# A nanobody interface on a BC1872 family protein from Brevibacillus

The surface covered by this nanobody was a largely helical patch, bordered by loops and a little strand, on a BC1872 family protein from Brevibacillus. The target sequence may represent only one domain of that protein. All structures and changes in binding described here came from a computational model that assessed predicted interfaces, and none was measured.

Target sequence: MTEQQIIKTLATKVMGWRIDTPYWSKKTVWVKSSTQYDWIENWNPLENIADAWMIVEKFKNGDPILRAKFAVFLPVLIYEIEPKAICEAAMKVVEM

Starting nanobody sequence: EVQLVESGGGLVQAGGSLRLSCVASGITISSHSLAWYRQPPGNERDWVATIIRSKTYYADSVKGRFTVSRDNAKNTLYLQMNSLEPEDTATYYCWDHDTNIWGQGTLVTVSS

Backbone model:
Amino acid sequence: MTEQQIIKTLATKVMGWRIDTPYWSKKTVWVKSSTQYDWIENWNPLENIADAWMIVEKFKNGDPILRAKFAVFLPVLIYEIEPKAICEAAMKVVEM
Amino acid sequence: EVQLVESGGGLVQAGGSLRLSCVASGITISSHSLAWYRQPPGNERDWVATIIRSKTYYADSVKGRFTVSRDNAKNTLYLQMNSLEPEDTATYYCWDHDTNIWGQGTLVTVSS
Repeated sequence: MTEQQIIKTLATKVMGWRIDTPYWSKKTVWVKSSTQYDWIENWNPLENIADAWMIVEKFKNGDPILRAKFAVFLPVLIYEIEPKAICEAAMKVVEM
Repeated sequence: EVQLVESGGGLVQAGGSLRLSCVASGITISSHSLAWYRQPPGNERDWVATIIRSKTYYADSVKGRFTVSRDNAKNTLYLQMNSLEPEDTATYYCWDHDTNIWGQGTLVTVSS
């Protein structure tokens, strides 16, 4: 998979976002909530730790079965828990 | 053949209550980890509640208002929904993690 395909999969399958291009902006965004006009641009959990941590928080606050699976796929050593490792672990959960 | 069939959805006013049922066949629900998810219009599925053995877990948005339970004799999973809000409008699905089988969903519409 390409990095863009990985990001799209994580945004939709993990975060539950949808893609949109608002008429007035012409920019493609990730829509977090259509009822609260909440969107995000340039989300990149493969490179940005703050973006990757949104994935961690989603699992932490989510279905305990998926949370447990996600935790199993993370590196054991805390300093190896980097953006790409977080994304890889999340991809393994959604590909199950 | 494993099947999960949800029912009990409908139109309800804000503040009201509904009880959803998920009747299982082909599995014995007492030995499975089961969940409720919901898909609001235009959005992806979102986690609601999970039951593992005797323990229950809830999304923050429904905690204190929704209760997941099961009746092993009827092989049925329930979701009691109280103090319903318009934001609870969604198609509700039951999911059996152990077989990765989803139900067809039941629509809940909460009007203001």

Numbering is sequential along each chain and follows no antibody convention. Every edit was made in the binder, and each mutant was built from and compared with the best design so far, called the incumbent.

At the outset, the binder's framework residue Tyr37 hydrogen-bonded to target Asp63, its Trp47 lay across target Gly62, Asp63 and Pro64, and its Asp46 formed a salt bridge with target Lys58. The three complementarity-determining loops (CDRs) met the helix beginning at target Pro64.

## CDR2 and CDR3 against the Pro64 helix

The first edit was Tyr57 to Phe, at a CDR2 position that rested on target Pro64. The mutant showed much poorer predicted binding, and no reliable pose was found. Phenylalanine retains the ring that can stack on proline, so the hydroxyl may have mattered, although it had no evident hydrogen-bond partner on the target.

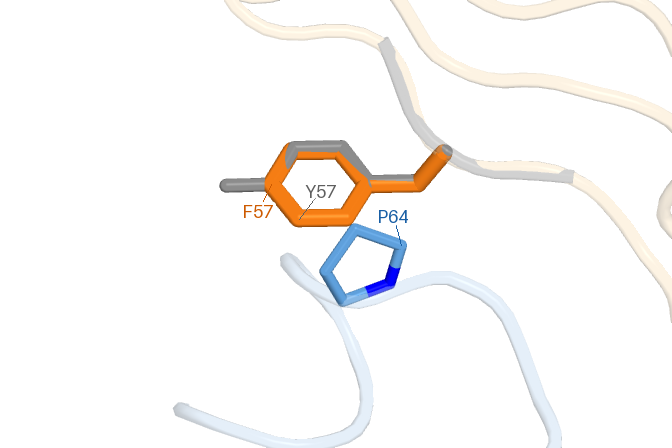
Tyr57 to Phe, overlaid on the earlier pose beside target Pro64, with the old side chain in gray, the new one in orange and target residues in blue. The close-ups each come from a single predicted structure, whose polar contacts are dashed; the text follows the consensus of the predictions, so the two can differ.

The next mutant combined Ile52 to Val with Tyr57 to Ala, at CDR2 residues that touched target Ile65 and Pro64, respectively. Upon these edits, the complex was predicted to form far less readily, and its geometry became uncertain. Both shortened a side chain and plausibly left the helix less covered, but their effects could not be separated.

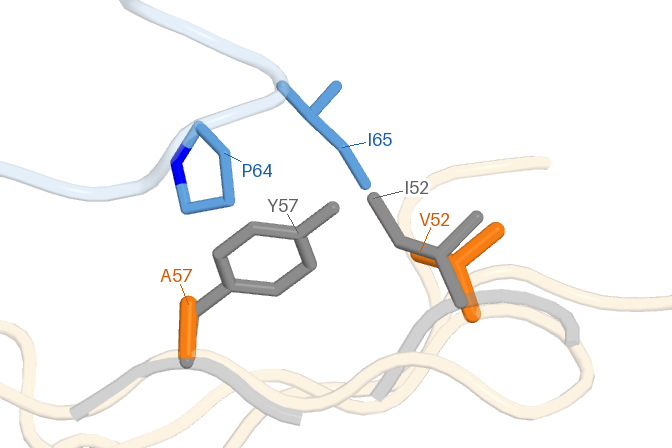
Ile52 to Val and Tyr57 to Ala, overlaid on the earlier pose with target Pro64 and Ile65.

Tyr57 to Lys exchanged the ring over target Pro64 for a flexible, positively charged chain. The computed effect on target engagement was a large reduction, with no dependable placement of the binder. Lysine probably could not reproduce the flat face that tyrosine offered the proline.

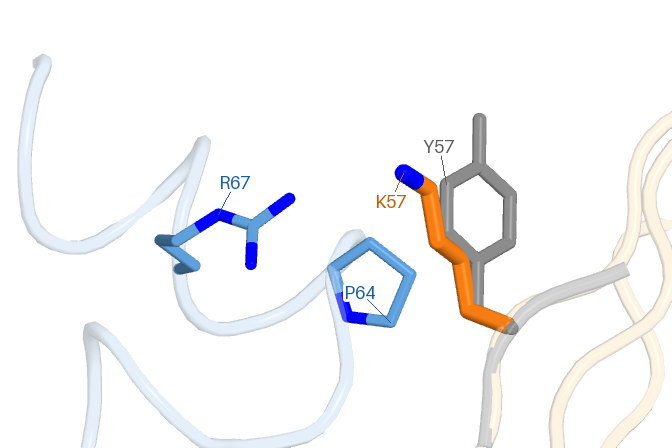
Tyr57 to Lys, overlaid on the earlier pose near target Pro64 and Arg67.

Thr50 to His in CDR2 was paired with His97 to Tyr in CDR3. Thr50 had hydrogen-bonded to target Asp63 and touched Pro64, while His97 lay against target Ile65 and Lys69 and hydrogen-bonded to the latter. Predicted engagement waned sharply, and the model settled on no pose. Either larger side chain could have crowded the interface or displaced a hydrogen bond.

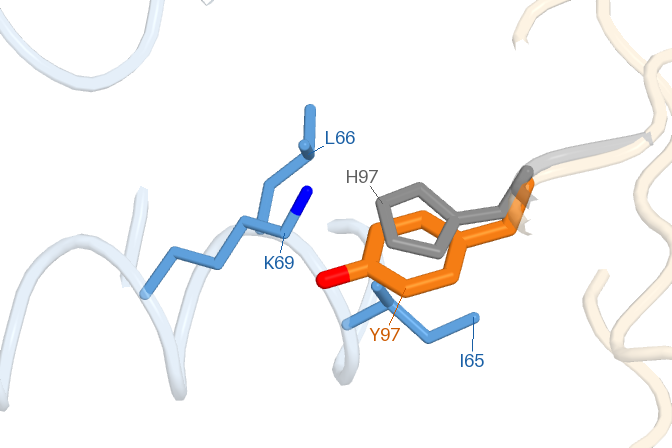
His97 to Tyr, overlaid on the earlier pose with target Ile65, Leu66 and Lys69.

Tyr57 to Phe and His97 to Tyr were then combined, altering the rings that met target Pro64 and the Ile65–Lys69 surface. This mutant showed far weaker modelled binding and lacked a trustworthy pose. Because Phe57 alone had done likewise, the result said little about Tyr97.

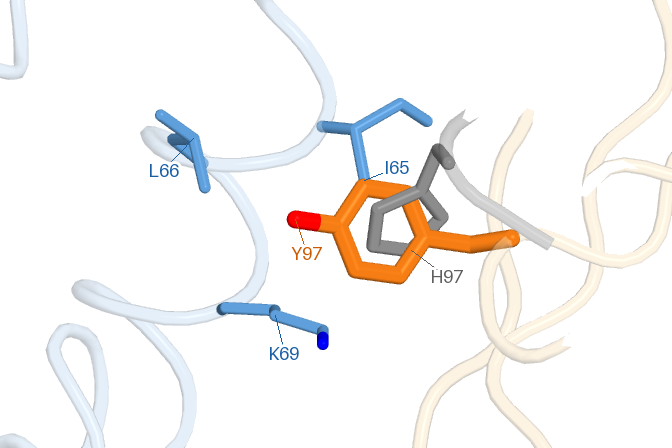
His97 to Tyr, shown with target Ile65, Leu66 and Lys69.

His97 to Trp changed only the residue lying against target Ile65 and Lys69. With this edit, the complex was expected to form much less readily, and the binder could not be placed with confidence. The site may have required the compact size of histidine and the particular position of its ring nitrogens.

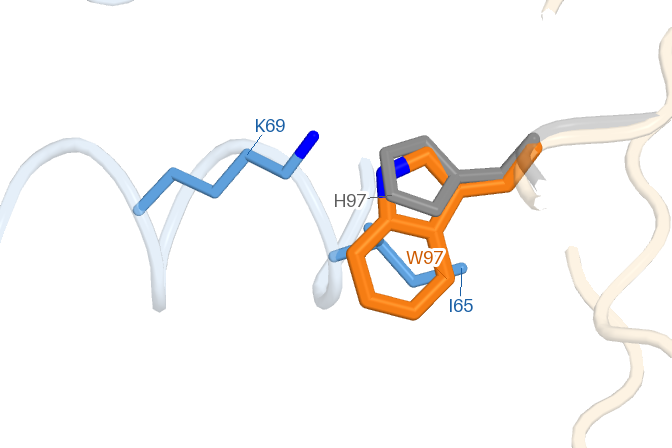
His97 to Trp, overlaid on the earlier pose beside target Ile65 and Lys69.

Tyr57 to Glu and Asn100 to Asp introduced acids at the contact with target Pro64 and at a CDR3 position that grazed target Met96. Computed engagement was greatly reduced relative to the incumbent, again without a credible pose. Loss of the tyrosine could have sufficed, as with the other replacements, leaving the role of Asp100 unknown.

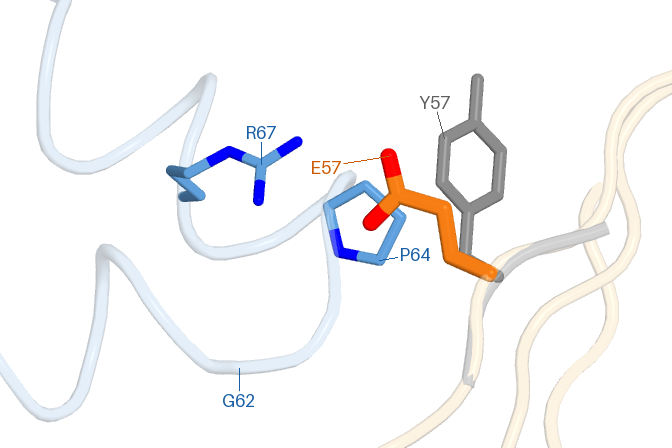
Tyr57 to Glu, overlaid on the earlier pose near target Gly62, Pro64 and Arg67.

## The loop margins and the surface around Ile65 and Leu66

His32 to Asn altered a CDR1 residue with no steady target contact. Predicted engagement persisted essentially unchanged, and the starting design remained the incumbent. Asparagine likewise stayed clear of the target, consistent with a position that contributed little.

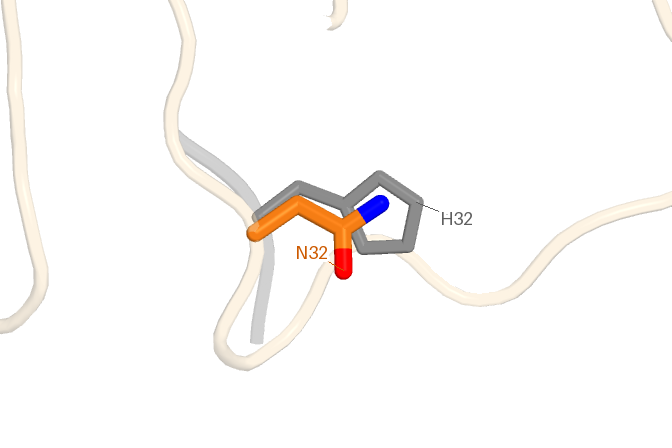
His32 to Asn, with no target residue close enough to be drawn.

Ser30 to Gly in CDR1 and Lys55 to Thr in CDR2 also involved residues without lasting target contacts. The mutant showed much poorer predicted binding and no well-defined pose. The contacts did not explain this; loop shape may have changed, or the starting pose may have been easily upset.

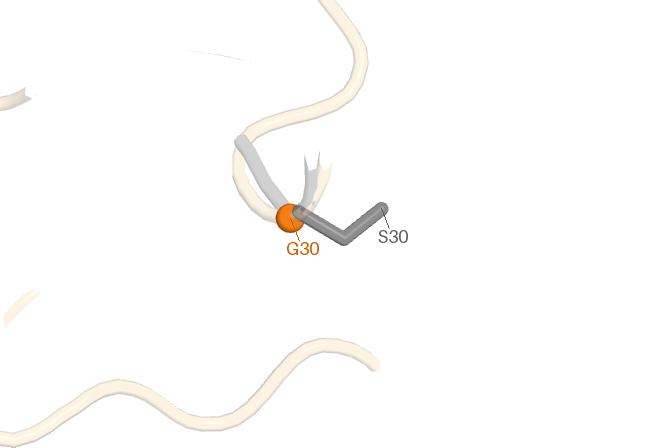
Ser30 to Gly, overlaid on the earlier pose, with no target residue within drawing range.

Arg53 to Gly, at a CDR2 position that made no steady contact, was combined with Trp95 to Leu, at a CDR3 position that leaned on target Leu66. Upon these edits, the modelled complex formed more readily, and both were carried forward in a new incumbent. Neither new residue held a steady contact, and the salt bridge from binder Asp46 to target Lys58 was lost, but binder His97 now reached target Leu66. Removing the bulky indole may have let CDR3 settle against the helix, although this mutant could not apportion the credit.

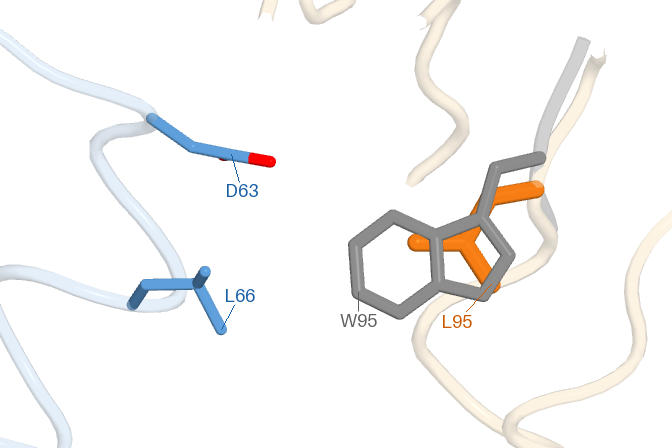
Trp95 to Leu, shown with target Asp63 and Leu66.

Ser33 to Arg changed a CDR1 residue touching target Ile65, while Asn100 to Glu changed the one brushing target Met96. The predicted effect was reduced engagement, and the incumbent stood. Arg33 still touched target Ile65, and Glu100 gained a salt bridge with target Lys69. An exposed ion pair often yields little, and a charged arginine may have suited the nonpolar isoleucine poorly, but neither edit was tested alone.

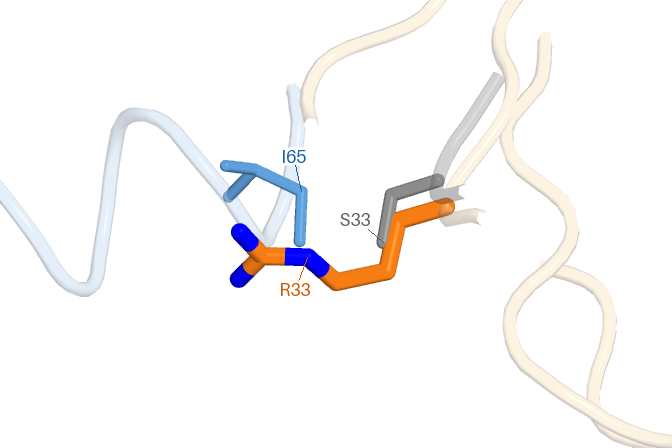
Binder Ser33 to Arg, shown beside target Ile65.

Ile52 to Leu moved the branch point of a side chain that by then rested on both target Pro64 and Ile65. Modelled engagement intensified, and this mutant became the incumbent. Leu52 only grazed target Ile65, but the pose shifted. In the framework, Gln39 gained a hydrogen bond to the backbone of target Gly16, and the Gly42 backbone bonded to target Ser34, while Glu44 left target Gly16. The benefit thus seemed to come from reseating the whole binder.

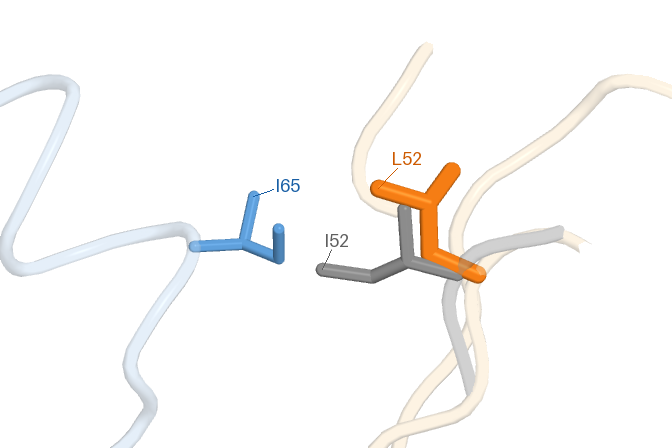
Ile52 to Leu beside target Ile65, with the earlier binder overlaid on the new pose.

## CDR3, its neighbouring loops and the framework edge

Thr50 to Trp was paired with His97 to Ile. In the incumbent, both original residues hydrogen-bonded to target Asp63; His97 also nestled against target Asp63, Ile65 and Leu66 and made a backbone hydrogen bond with Lys69. The mutant showed far poorer predicted binding and no reliable pose. The edits probably deprived an enclosed carboxylate of its partners, with crowding by tryptophan a further possibility.

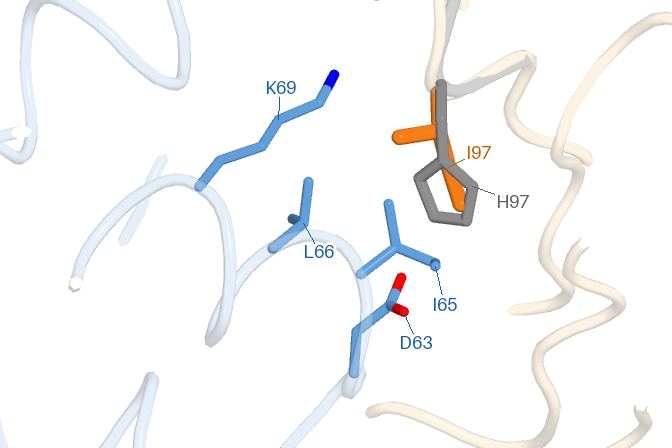
His97 to Ile, overlaid on the earlier pose with target Asp63, Ile65, Leu66 and Lys69.

Leu95 to Trp restored the original residue where leucine only skimmed target Asp63 and Leu66. Upon this reversion, the complex was predicted to form far less readily. Trp95 regained target Leu66, and binder Glu44 touched target Thr12 and Gly16, but the hydrogen bonds from binder Gln39 and Gly42 disappeared. This isolated the advantage of leucine in this background and suggested that the indole propped the binder out of its more favorable seat.

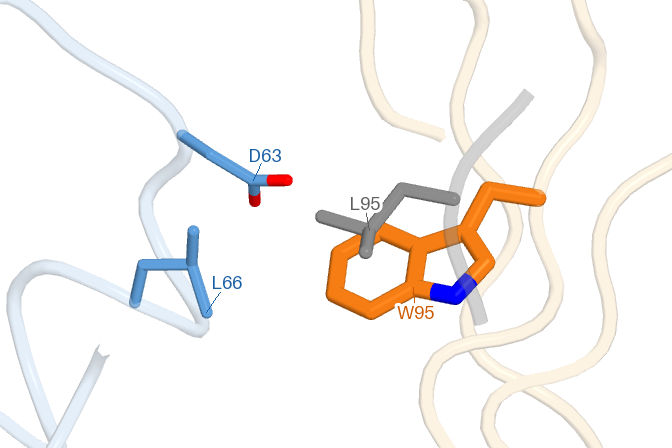
Leu95 to Trp, shown with target Asp63 and Leu66.

Ser31 to Asp added a charge at a CDR1 position with no steady target contact. Its computed effect was a large drop in engagement. Asp31 made no steady contact either, yet the framework lost the Gln39 bond to target Gly16, the Glu44 contact with target Lys32 and the Arg45 bond to the backbone of target Lys13. Nothing local accounted for these distant losses.

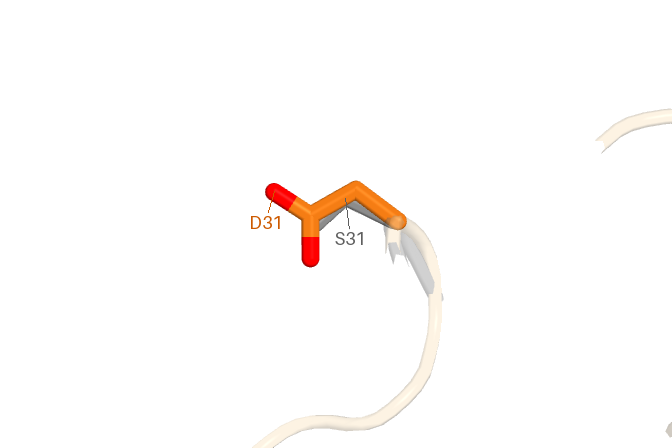
Ser31 to Asp, with the earlier binder overlaid on the new pose and no target residue near enough to draw.

Thr99 to Tyr and Asn100 to Val altered adjacent CDR3 residues. Thr99 had brushed target Met96, while Asn100 rested on it and hydrogen-bonded to the backbone of target Val93 and Val94. Predicted engagement waned greatly. Tyr99 found no steady partner, Val100 only grazed target Met96, and the pose shifted, breaking the bonds from binder Gln39 and Gly42. Valine cannot cap the end of a helix as an amide can, though Tyr99 may also have been responsible.

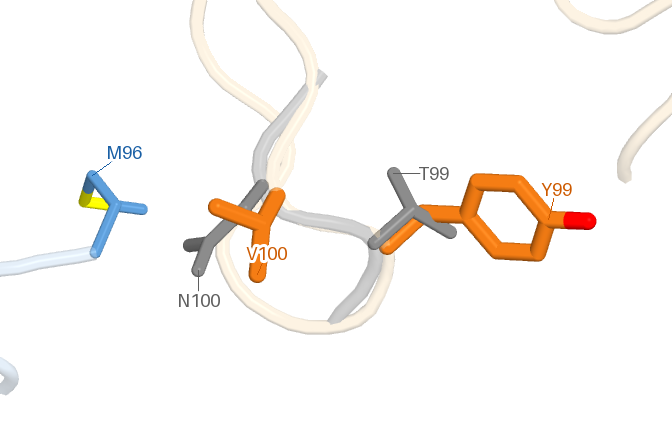
Asn100 to Val and Thr99 to Tyr near target Met96, with the earlier binder overlaid on the new pose.

Thr99 to Leu changed only the residue that lightly touched target Met96. The mutant showed much weaker modelled binding. Leu99 made no steady contact, binder Gln39 lost target Gly16, and binder Glu44 lost both its backbone bond and its packing with target Lys32. The small, polar threonine may have helped to shape CDR3.

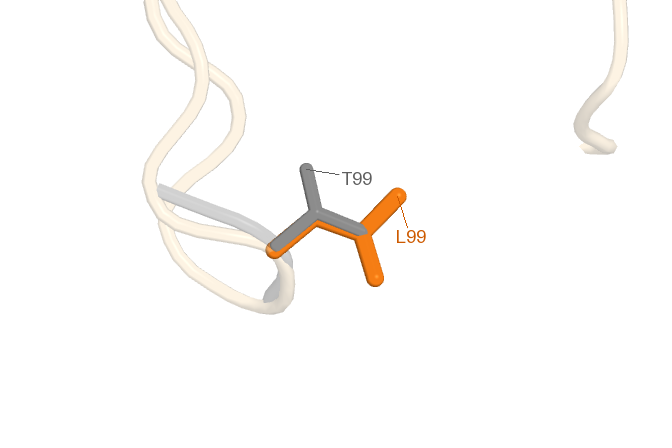
Thr99 to Leu, with the earlier binder overlaid on the new pose and no target residue in range.

Leu52 to Gly removed the CDR2 side chain that grazed target Ile65. With this edit, the complex was expected to form far less readily. Gly52 made no steady contact, and binder His97 no longer packed against target Asp63. Despite its light touch, leucine may have supported the neighbouring loops, or glycine may have left CDR2 too flexible.

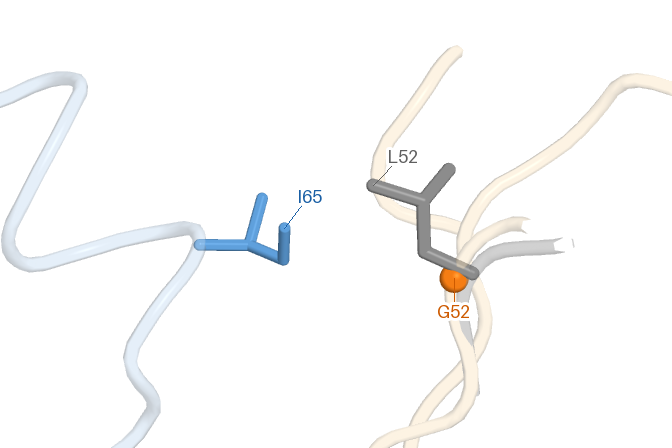
Leu52 to Gly, shown beside target Ile65.

Thr99 to Ile kept the β-branching of the residue next to target Met96 but removed its hydroxyl. Computed engagement was reduced relative to the incumbent, though less severely than with leucine. Ile99 held no steady contact, and binder Glu44 returned to target Gly16 as the Gln39 and Gly42 bonds were lost. Branching may have preserved part of the loop's shape, but none of the larger, more hydrophobic residues tried here matched threonine.

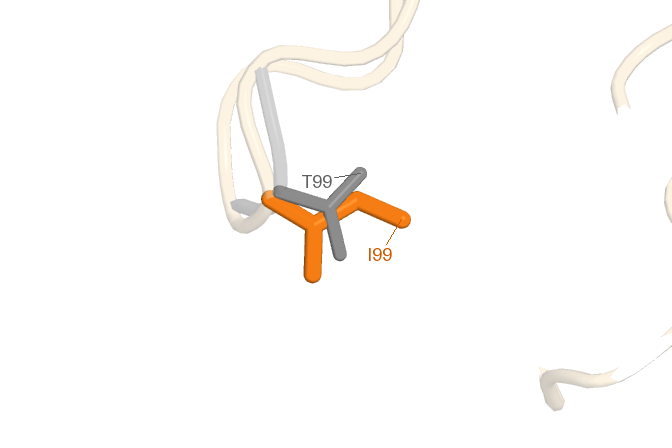
Thr99 to Ile, with the earlier binder overlaid on the new pose and no target residue close enough to show.

## What the target surface favored

The best design carried Ile52 to Leu, Arg53 to Gly and Trp95 to Leu. It was predicted to bind far better than the starting nanobody, with moderate confidence in the modelled interface.

Final nanobody sequence: EVQLVESGGGLVQAGGSLRLSCVASGITISSHSLAWYRQPPGNERDWVATILGSKTYYADSVKGRFTVSRDNAKNTLYLQMNSLEPEDTATYYCLDHDTNIWGQGTLVTVSS

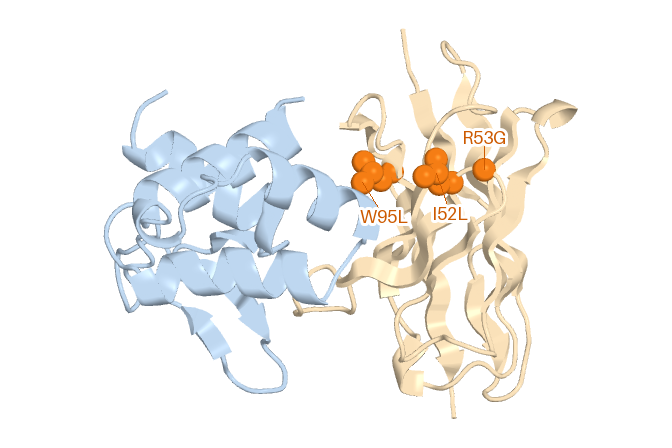
The whole final complex, with the target in pale blue, the binder in pale orange and the side chains that differ from the start as orange spheres.

The predictions favored a binder that surrounded target Asp63 with hydrogen-bonding side chains, here Tyr37, Thr50 and His97, and covered target Pro64 with the rings of Trp47 and Tyr57. The compact His97 also fitted against target Ile65 and Leu66, while the amide of Asn100 met the backbone of target Val93 and Val94. The evidence for Thr50 and Asn100 was less direct, since they were edited only alongside other positions.

The framework, never edited, supplied the rest of the modelled interface. Its Gln39 and Gly42 to Arg45 segment hydrogen-bonded along target Lys13, Gly16 and Lys32 to Ser34, largely through backbone atoms, and its acidic Glu44 and Asp46 paired with target Lys58. Leucine at binder positions 52 and 95 appeared to allow this arrangement while scarcely touching the target.

The predictions argued against replacing binder Tyr57, enlarging His97, or placing tryptophan at 95, glycine at 52, aspartate at 31 or larger hydrophobic residues at 99. They favored loops that let the framework sit closely on the target, even at the cost of a local contact.